Biochemist: The target is the heat-inducible transcription repressor HrcA C-terminal domain-containing protein from a Candidatus Parcubacteria bacterium.

Target sequence: MLTKRQEEILKKLIEDYVKLATPISSEFFEKRHKIGISPPTIRLEFQKLTQQGFLEKPYISSGRIPTDKGYRYFVDNLLEEKIFEIEKLIEEKVEEELKFLQNLMKSLAQISKSLILSYLKKEKMVLKEGWEEILKEPEFLNKESVFKFLDFLEEFEGEIEKLKLNSGIKIYIGKENPLKAGKDFTLIVSRMKILNKEGIFALFGPTRMDYNRNIGLIKSLRRYFEKTCQRRS

Starting minibinder: SLLKKMKRVLKILDKLIDNEDSSDYEKEFNRLFQILEWIMEDAQDNGDDVEEVEKLYEEIKEEYKEEWDLFEKEQKKKKKK

Folding the sequences together gives this model.
């Protein structure tokens, strides 16, 4: 239903909001991007995108921010995922497998500005790294968001086995989240063989995350583990 | 519950103390202590489990006393600005 013009506007607005965490006005958008569209047309397209549920105004007289539907459209139609060489994130002298995984997860958390989780199915073990990275994000200056984050940590451990995951990467944006405490956030989840062990790898953060970076990071990690695991049996 | 939240923060604190080589060690403790204060304030205002939360809060402050004393110094400096 979106025109190519509307898609370009939505994409760039999302990319701006991801970087700035500030509502985007049509005047700011026009000056920043210079995409060959007149200012009245940009304002009209913002209004149409808002009517269609892709954007919203958080306050009267504010610029626009993306909705969950807007982020979903971006992920499904506008994604330009980054590619990472996971090998370059690995410390050379890590002897213990568990410490190796924790150090890798810490690096991924720093890159993604997100909480990184892994679940090792046989061991029934949840590993978590990056609470300090996610808590630096603007959303977490707010007590209610921090309390929801703490609730998520508790809920994830109890519910991870119950998530219905296929063989691909699953992205839950905002209200799409199956976890009650996760409904204001994004959860990116994938089944993986982690060091030849059956598991789940997850990335959790604000809906304002950089989806190109974070989805690309998880896909690159998945390829890394598939490559090094080499399922021969 | 507020008690579960405080127990979760304690788990994070215990993990942080095991990794003392972090360059941001003090800032990370201060952030977690701020969160503990938020939990304590909510419990005092209208919490159902206030006595249990208060008991755990005081236990955490005693267990991490050196770090807590530094945190209090930082809070006093910020209020004077």
């Amino acid at each position: 239903m979106l025109t190519k013009r509307q898609e370009e506007i939505l994409k760039k607005l999302i990319e701006d909001y991801v970087k700035l965490a500030t509502p985007i006005s049509s005047e700011f958008f026009e000056k920043r991007h210079k995409i060959g569209i007149s200012p009245p047309t940009i304002r009209l397209e913002f209004q149409k995108l808002t009517q269609q549920g892709f954007l919203e105004k958080p306050y009267i007289s504010s610029g626009r921010i993306p909705t969950d539907k807007g982020y979903r459209y971006f992920v499904d139609n506008l994604l330009e995922e980054k590619i990472f060489e996971i090998e370059k994130l690995i410390e050379e002298k890590v002897e213990e497998e568990l410490k190796f995984l924790q150090n890798l997860m810490k690096s991924l958390a720093q890159i993604s500005k997100s909480l990184i989780l892994s679940y090792l199915k046989k061991e029934k073990m949840v590993l978590k790294e990056g609470w300090e990275e996610i808590l630096k994000e603007p959303e977490f200056l707010n007590k209610e968001s921090v309390f929801k984050f703490l609730d998520f940590l508790e809920e994830f451990e109890g519910e991870i086995e119950k998530l219905k995951l296929n063989s691909g990467i699953k992205i839950y944006i905002g209200k799409e989240n199956p976890l009650k405490a996760g409904k204001d956030f994004t959860l990116i989840v994938s089944r993986m063989k982690i060091l030849n062990k059956e598991g789940i790898f997850a990335l959790f953060g604000p809906t304002r995350m950089d989806y190109n970076r974070n989805i690309g990071l998880i896909k690159s990690l998945r390829r890394y583990f598939e490559k090094t695991c080499q399922r021969r049996s | 519950s507020l008690l579960k939240k405080m127990k979760r923060v304690l788990k994070i604190l215990d993990k942080l103390i095991d990794n003392e080589d972090s360059s941001d060690y003090e800032k990370e403790f201060n952030r977690l202590f701020q969160i503990l204060e938020w939990i304590m304030e909510d419990a005092q205002d209208n919490g159902d489990d206030v006595e249990e939360v208060e008991k755990l809060y005081e236990e955490i402050k005693e267990e991490y006393k050196e770090e807590w004393d530094l945190f209090e110094k930082e809070q006093k400096k910020k209020k004077k600005k």

Structural biologist: All structures and effects on binding here are computational predictions, not measurements.

Biochemist: For binding, is the binder variant I12Y+K15R+L16R+D42S an upgrade or a downgrade?

Structural biologist: A predicted downgrade. R16 loses leucine's packing against target W131, although Y12 still touches that ring. R15 keeps the salt bridge to target E129 but drops a backbone hydrogen bond, and S42 replaces the salt bridge to target K143 with a hydrogen bond. Any of these losses could contribute.

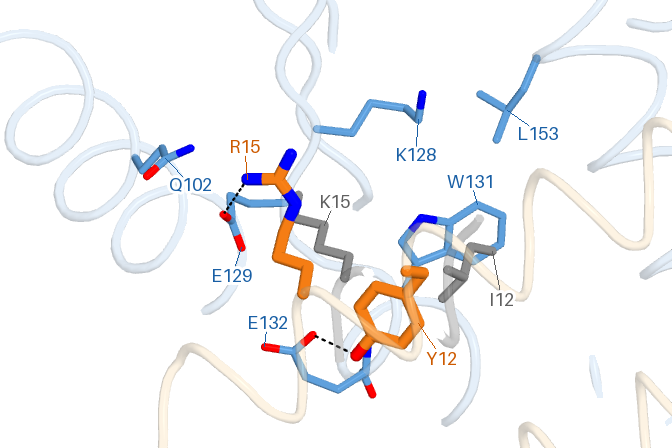
I12Y+K15R near target K128, E129 and W131, with old side chains gray, new ones orange and target residues blue. The close-ups each come from a single predicted structure, whose polar contacts are dashed; some don't hold up in repeat predictions, and the text doesn't count them.

Biochemist: Back on the starting design, does K11E+E28V improve recognition of the target?

Structural biologist: Yes, predicted recognition improves. Binder E28 sits against the like-charged target E132, whereas valine nestles against target E132, L135 and K136 without that repulsion. This plausibly helps, but E11 arrives with it and cannot be discounted, despite making no lasting contact. Both substitutions carry forward.

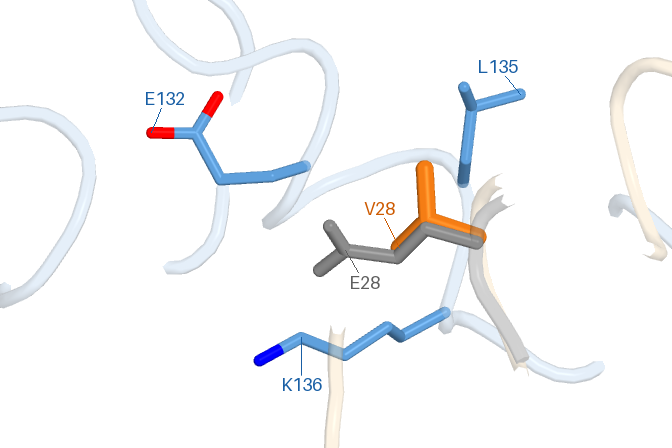
E28V beside target E132, L135 and K136, with the old binder overlaid on the new pose.

Biochemist: Is R8N+I12V+R31D+W38E better, worse or tied with that design?

Structural biologist: Far worse in the prediction, with no reliable placement of the binder. The step removes R8, which pairs with target E154 and E157, and puts acids where R31 and W38 cover target F140, L141, V146 and F147. Charges probably suit that greasy surface poorly.

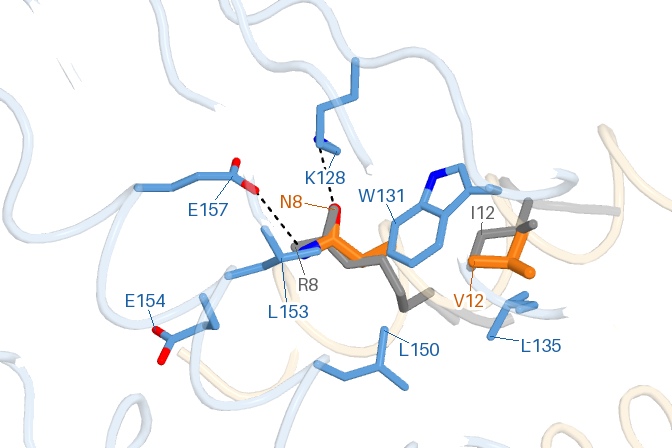
R8N+I12V near target W131, E154 and E157.

Biochemist: Does L2F+R8A+L16N+D42R tighten or loosen the modelled complex?

Structural biologist: It loosens it greatly. A8 gives up the salt bridges to target E154 and E157, N16 leaves target E132, and F2 finds no steady partner. R42 pairs with target E144 but brings positive charge close to target K143, which may compound those losses.

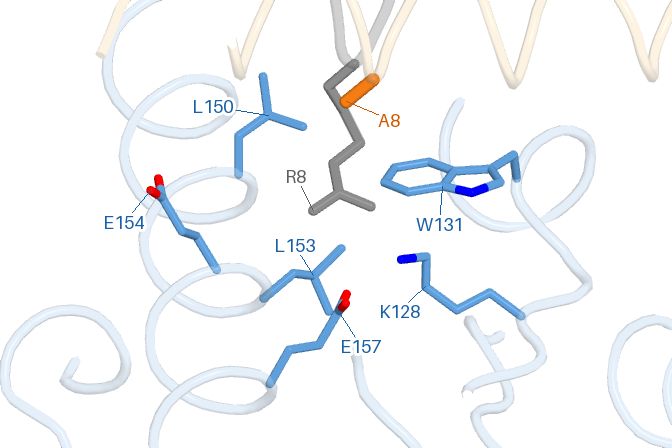
R8A near target K128, E154 and E157.

Biochemist: What does R8Y+D24G+K27E+R31Q do to binding?

Structural biologist: Predicted binding is essentially unchanged. Y8 trades arginine's salt bridges for hydrogen bonds and broad packing that includes target W131, L150 and L153. Meanwhile, G24 loses the salt bridge to target K136, and Q31 moves from target F140 and L141 to L135. Gains and losses may cancel, and none of these substitutions is kept.

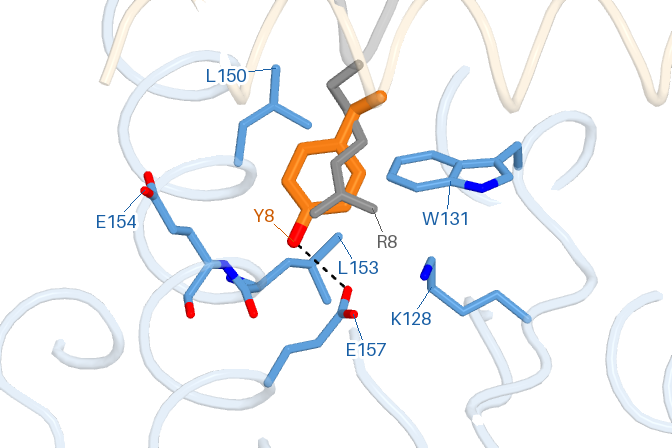
R8Y among target W131, L150, L153, E154 and E157.

Biochemist: Which binds more strongly, N19Y+K27Y+V28Q+W38D or the best design so far?

Structural biologist: The best design so far, by a wide predicted margin. D38 forms a salt bridge with target K143 but surrenders tryptophan's coverage of target N142, V146 and F147. Q28 only grazes target L135 and K136, and the binder shifts. Lost hydrophobic packing is a likely cause.

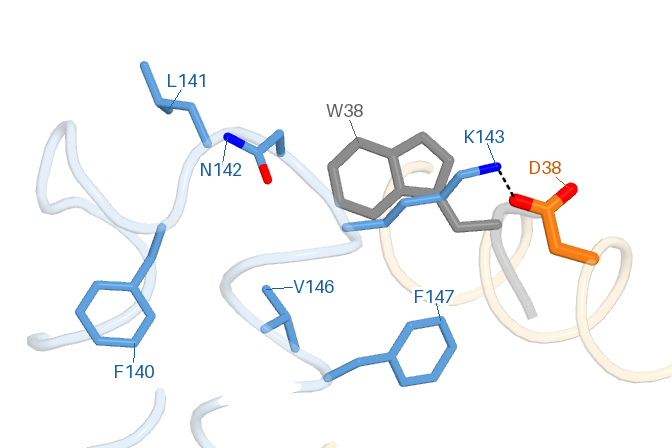
W38D beside target K143, V146 and F147.

Biochemist: Is L16M+N19L+I35L+E41M an upgrade or a downgrade?

Structural biologist: A computed downgrade. L35 reaches beyond target V146 to F147 and L150, but L19 cannot keep asparagine's hydrogen bond to target K106. Elsewhere, binder R8 loses its bridge to target E154, and binder V28 leaves target L135. The extra packing apparently fails to compensate.

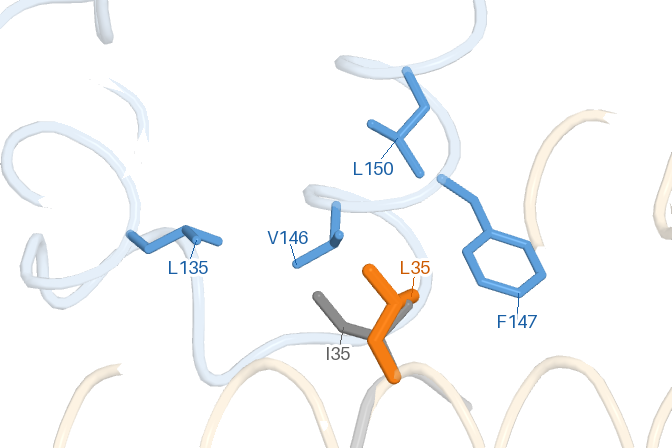
I35L near target V146, F147 and L150.

Biochemist: Does K4E+K5M+L16I+W38L improve recognition?

Structural biologist: No, predicted recognition worsens sharply, and no dependable binding arrangement emerges. The replaced lysines, K4 and K5, pair with target E154 and D151 respectively, and leucine offers less surface than W38. Both charge pairing and packing probably suffer.

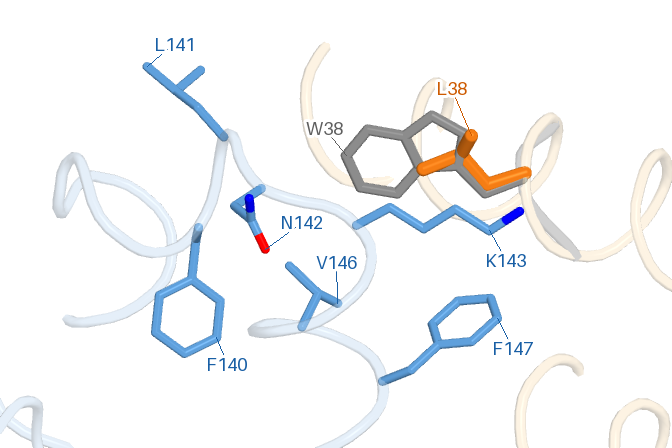
W38L near target K143, V146 and F147, with the variant overlaid on the earlier design's pose.

Biochemist: How would you tag K4R+D42E: better, worse or tie?

Structural biologist: A predicted tie. Both substitutions preserve charge, so R4 still pairs with target E154 and E42 with target K143. The longer E42 also reaches target F147, while binder R8 and R31 each lose an interaction. The best design so far stands.

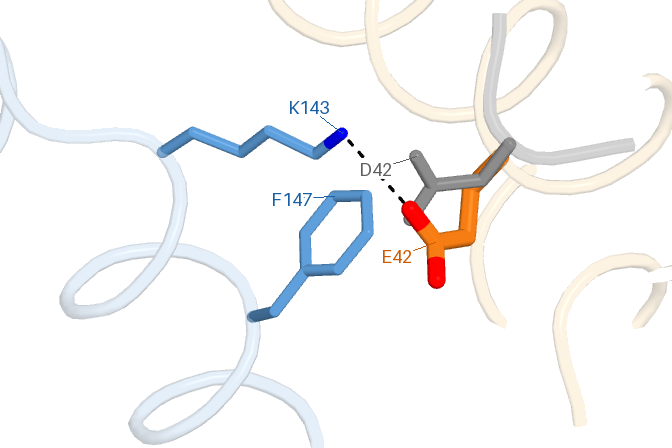
D42E beside target K143 and F147.

Biochemist: Does D24S+D42E tighten or loosen the complex?

Structural biologist: Neither; the modelled complex holds about as well. S24 gives up the salt bridge to target K136, while E42 again adds contact with target F147. Either both changes matter little or they offset each other.

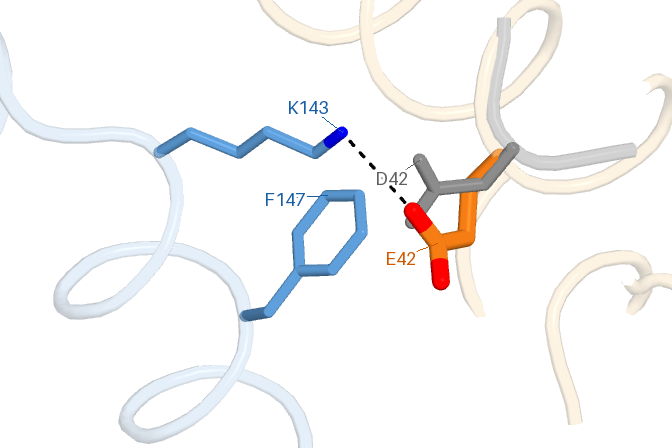
D42E with target K143 and F147.

Biochemist: What consequence does R31Q+D42S have for binding?

Structural biologist: None of note is predicted. Q31 keeps the hydrogen bond to the target's F140 backbone without arginine's packing, and S42 hydrogen-bonds to target K143. Neutral polar side chains seem adequate at both positions, though neither carries forward.

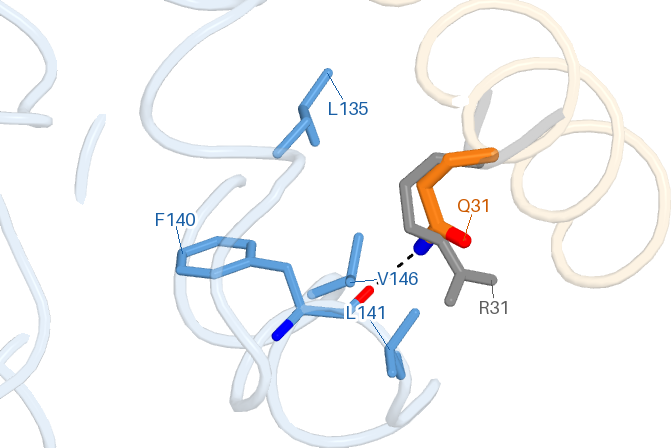
R31Q near target L135, F140 and L141.

Biochemist: How does D24Q+L32N+W38H+I39E rank against the best design so far?

Structural biologist: The variant is expected to bind far more weakly, and its position on the target is uncertain. Binder L32, W38 and I39 normally cover target L135, V146 and F147. Making all three more polar probably dismantles the interface's hydrophobic center.

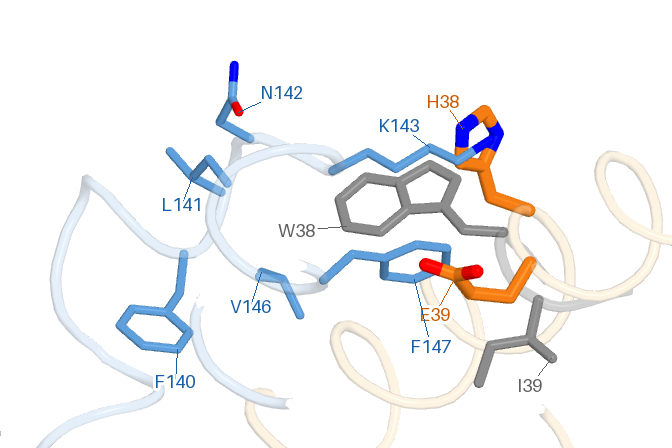
W38H+I39E near target V146 and F147, with the variant overlaid on the earlier design's pose.

Biochemist: Would V28A+D42M be an upgrade or a downgrade?

Structural biologist: A downgrade, by prediction. The smaller A28 merely brushes target E132 and L135. M42 lies against target K143 and F147 but cannot form a salt bridge. Since the earlier S42 variant ties without that bridge, reduced packing at binder position 28 is a reasonable suspect.

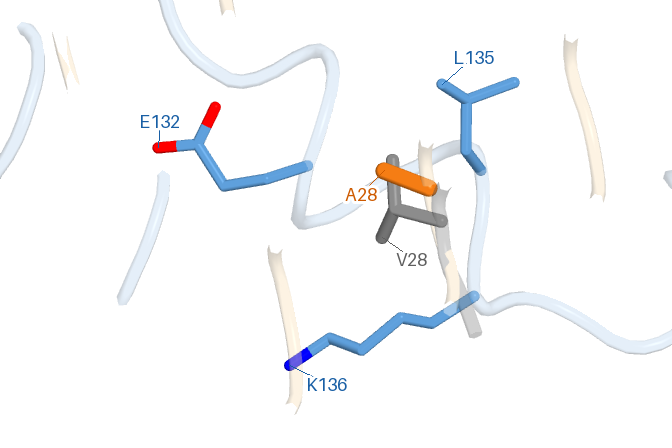
V28A beside target E132, L135 and K136.

Biochemist: Does K5N+R8M+V28S+D42E give better recognition?

Structural biologist: No, computed recognition is much worse. N5 loses contact with target F147 and has only a hydrogen bond to target D151, while S28 sheds most of valine's packing. M8 gains hydrophobic contacts but forfeits arginine's salt bridges. E42 also appears in tied variants, so suspicion falls on the others.

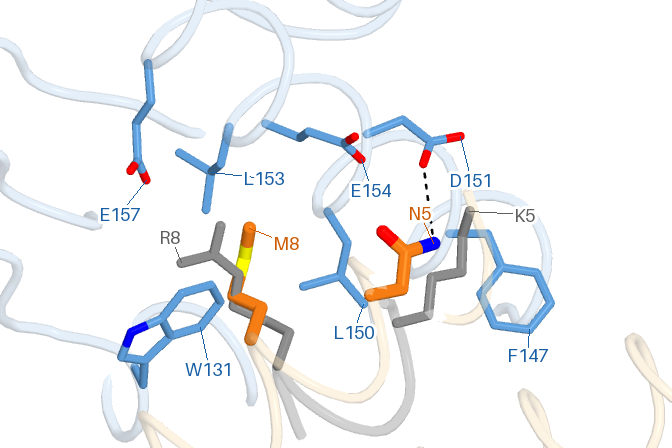
R8M+K5N near target W131, F147, L150 and D151.

Biochemist: And R8Y+I12A+I39V+D42E: better, worse or tie?

Structural biologist: Better, the prediction says, so all four carry forward. Y8 spreads over target K128, W131, L150 and L153, hydrogen-bonding to E157 and the backbone of L153 and E154. A12 still touches target W131, and V39 and E42 both meet target F147. Unlike the tied Y8 variant, this one retains binder D24 and R31, and the small A12 may give tyrosine room, but no step isolates these effects.

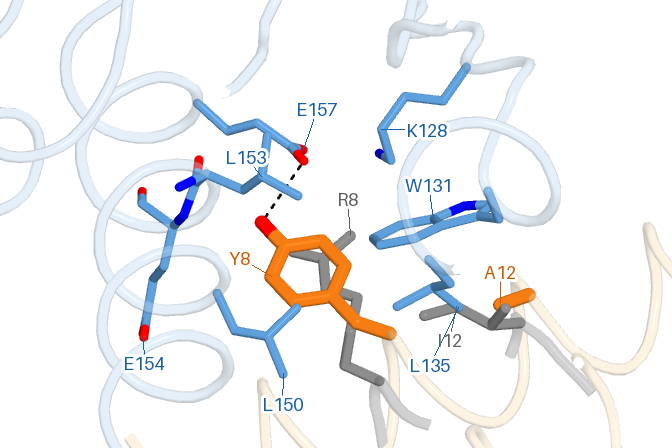
R8Y+I12A among target K128, W131, L150, L153, E154 and E157.

Biochemist: Which design is best overall?

Structural biologist: The one carrying R8Y+K11E+I12A+E28V+I39V+D42E, predicted to bind far better than the start, with a confidently modelled interface.

Its sequence: SLLKKMKYVLEALDKLIDNEDSSDYEKVFNRLFQILEWVMEEAQDNGDDVEEVEKLYEEIKEEYKEEWDLFEKEQKKKKKK

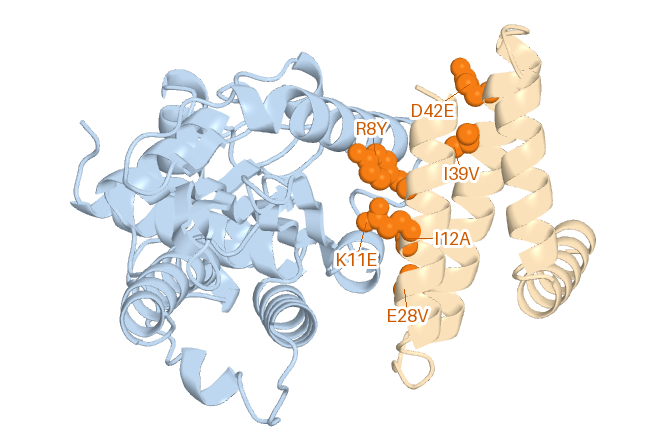
The final complex, with the target pale blue, the binder pale orange and side chains that differ from the start as orange spheres.

Biochemist: What does this target want from a binder?

Structural biologist: The predictions favor a hydrophobic center bordered by complementary charges. On the binder's second helix, V28 and L32 cover target L135, while I35, W38 and V39 cover the target's V146 and F147 patch. On the first helix, Y8 combines aromatic packing with hydrogen bonds, and a small A12 meets target W131. Around them, binder K5, E11, K15, D24 and E42 pair with target D151, K128, E129, K136 and K143 respectively, although positions 24 and 42 appear tolerant of serine.

The predictions disfavor smaller or polar replacements for binder V28, polar residues in the hydrophobic center, and removing the charge at positions 5 or 8 without compensating contacts. Every variant replacing W38 fares far worse, always alongside other substitutions, so keeping that large ring is the cautious choice.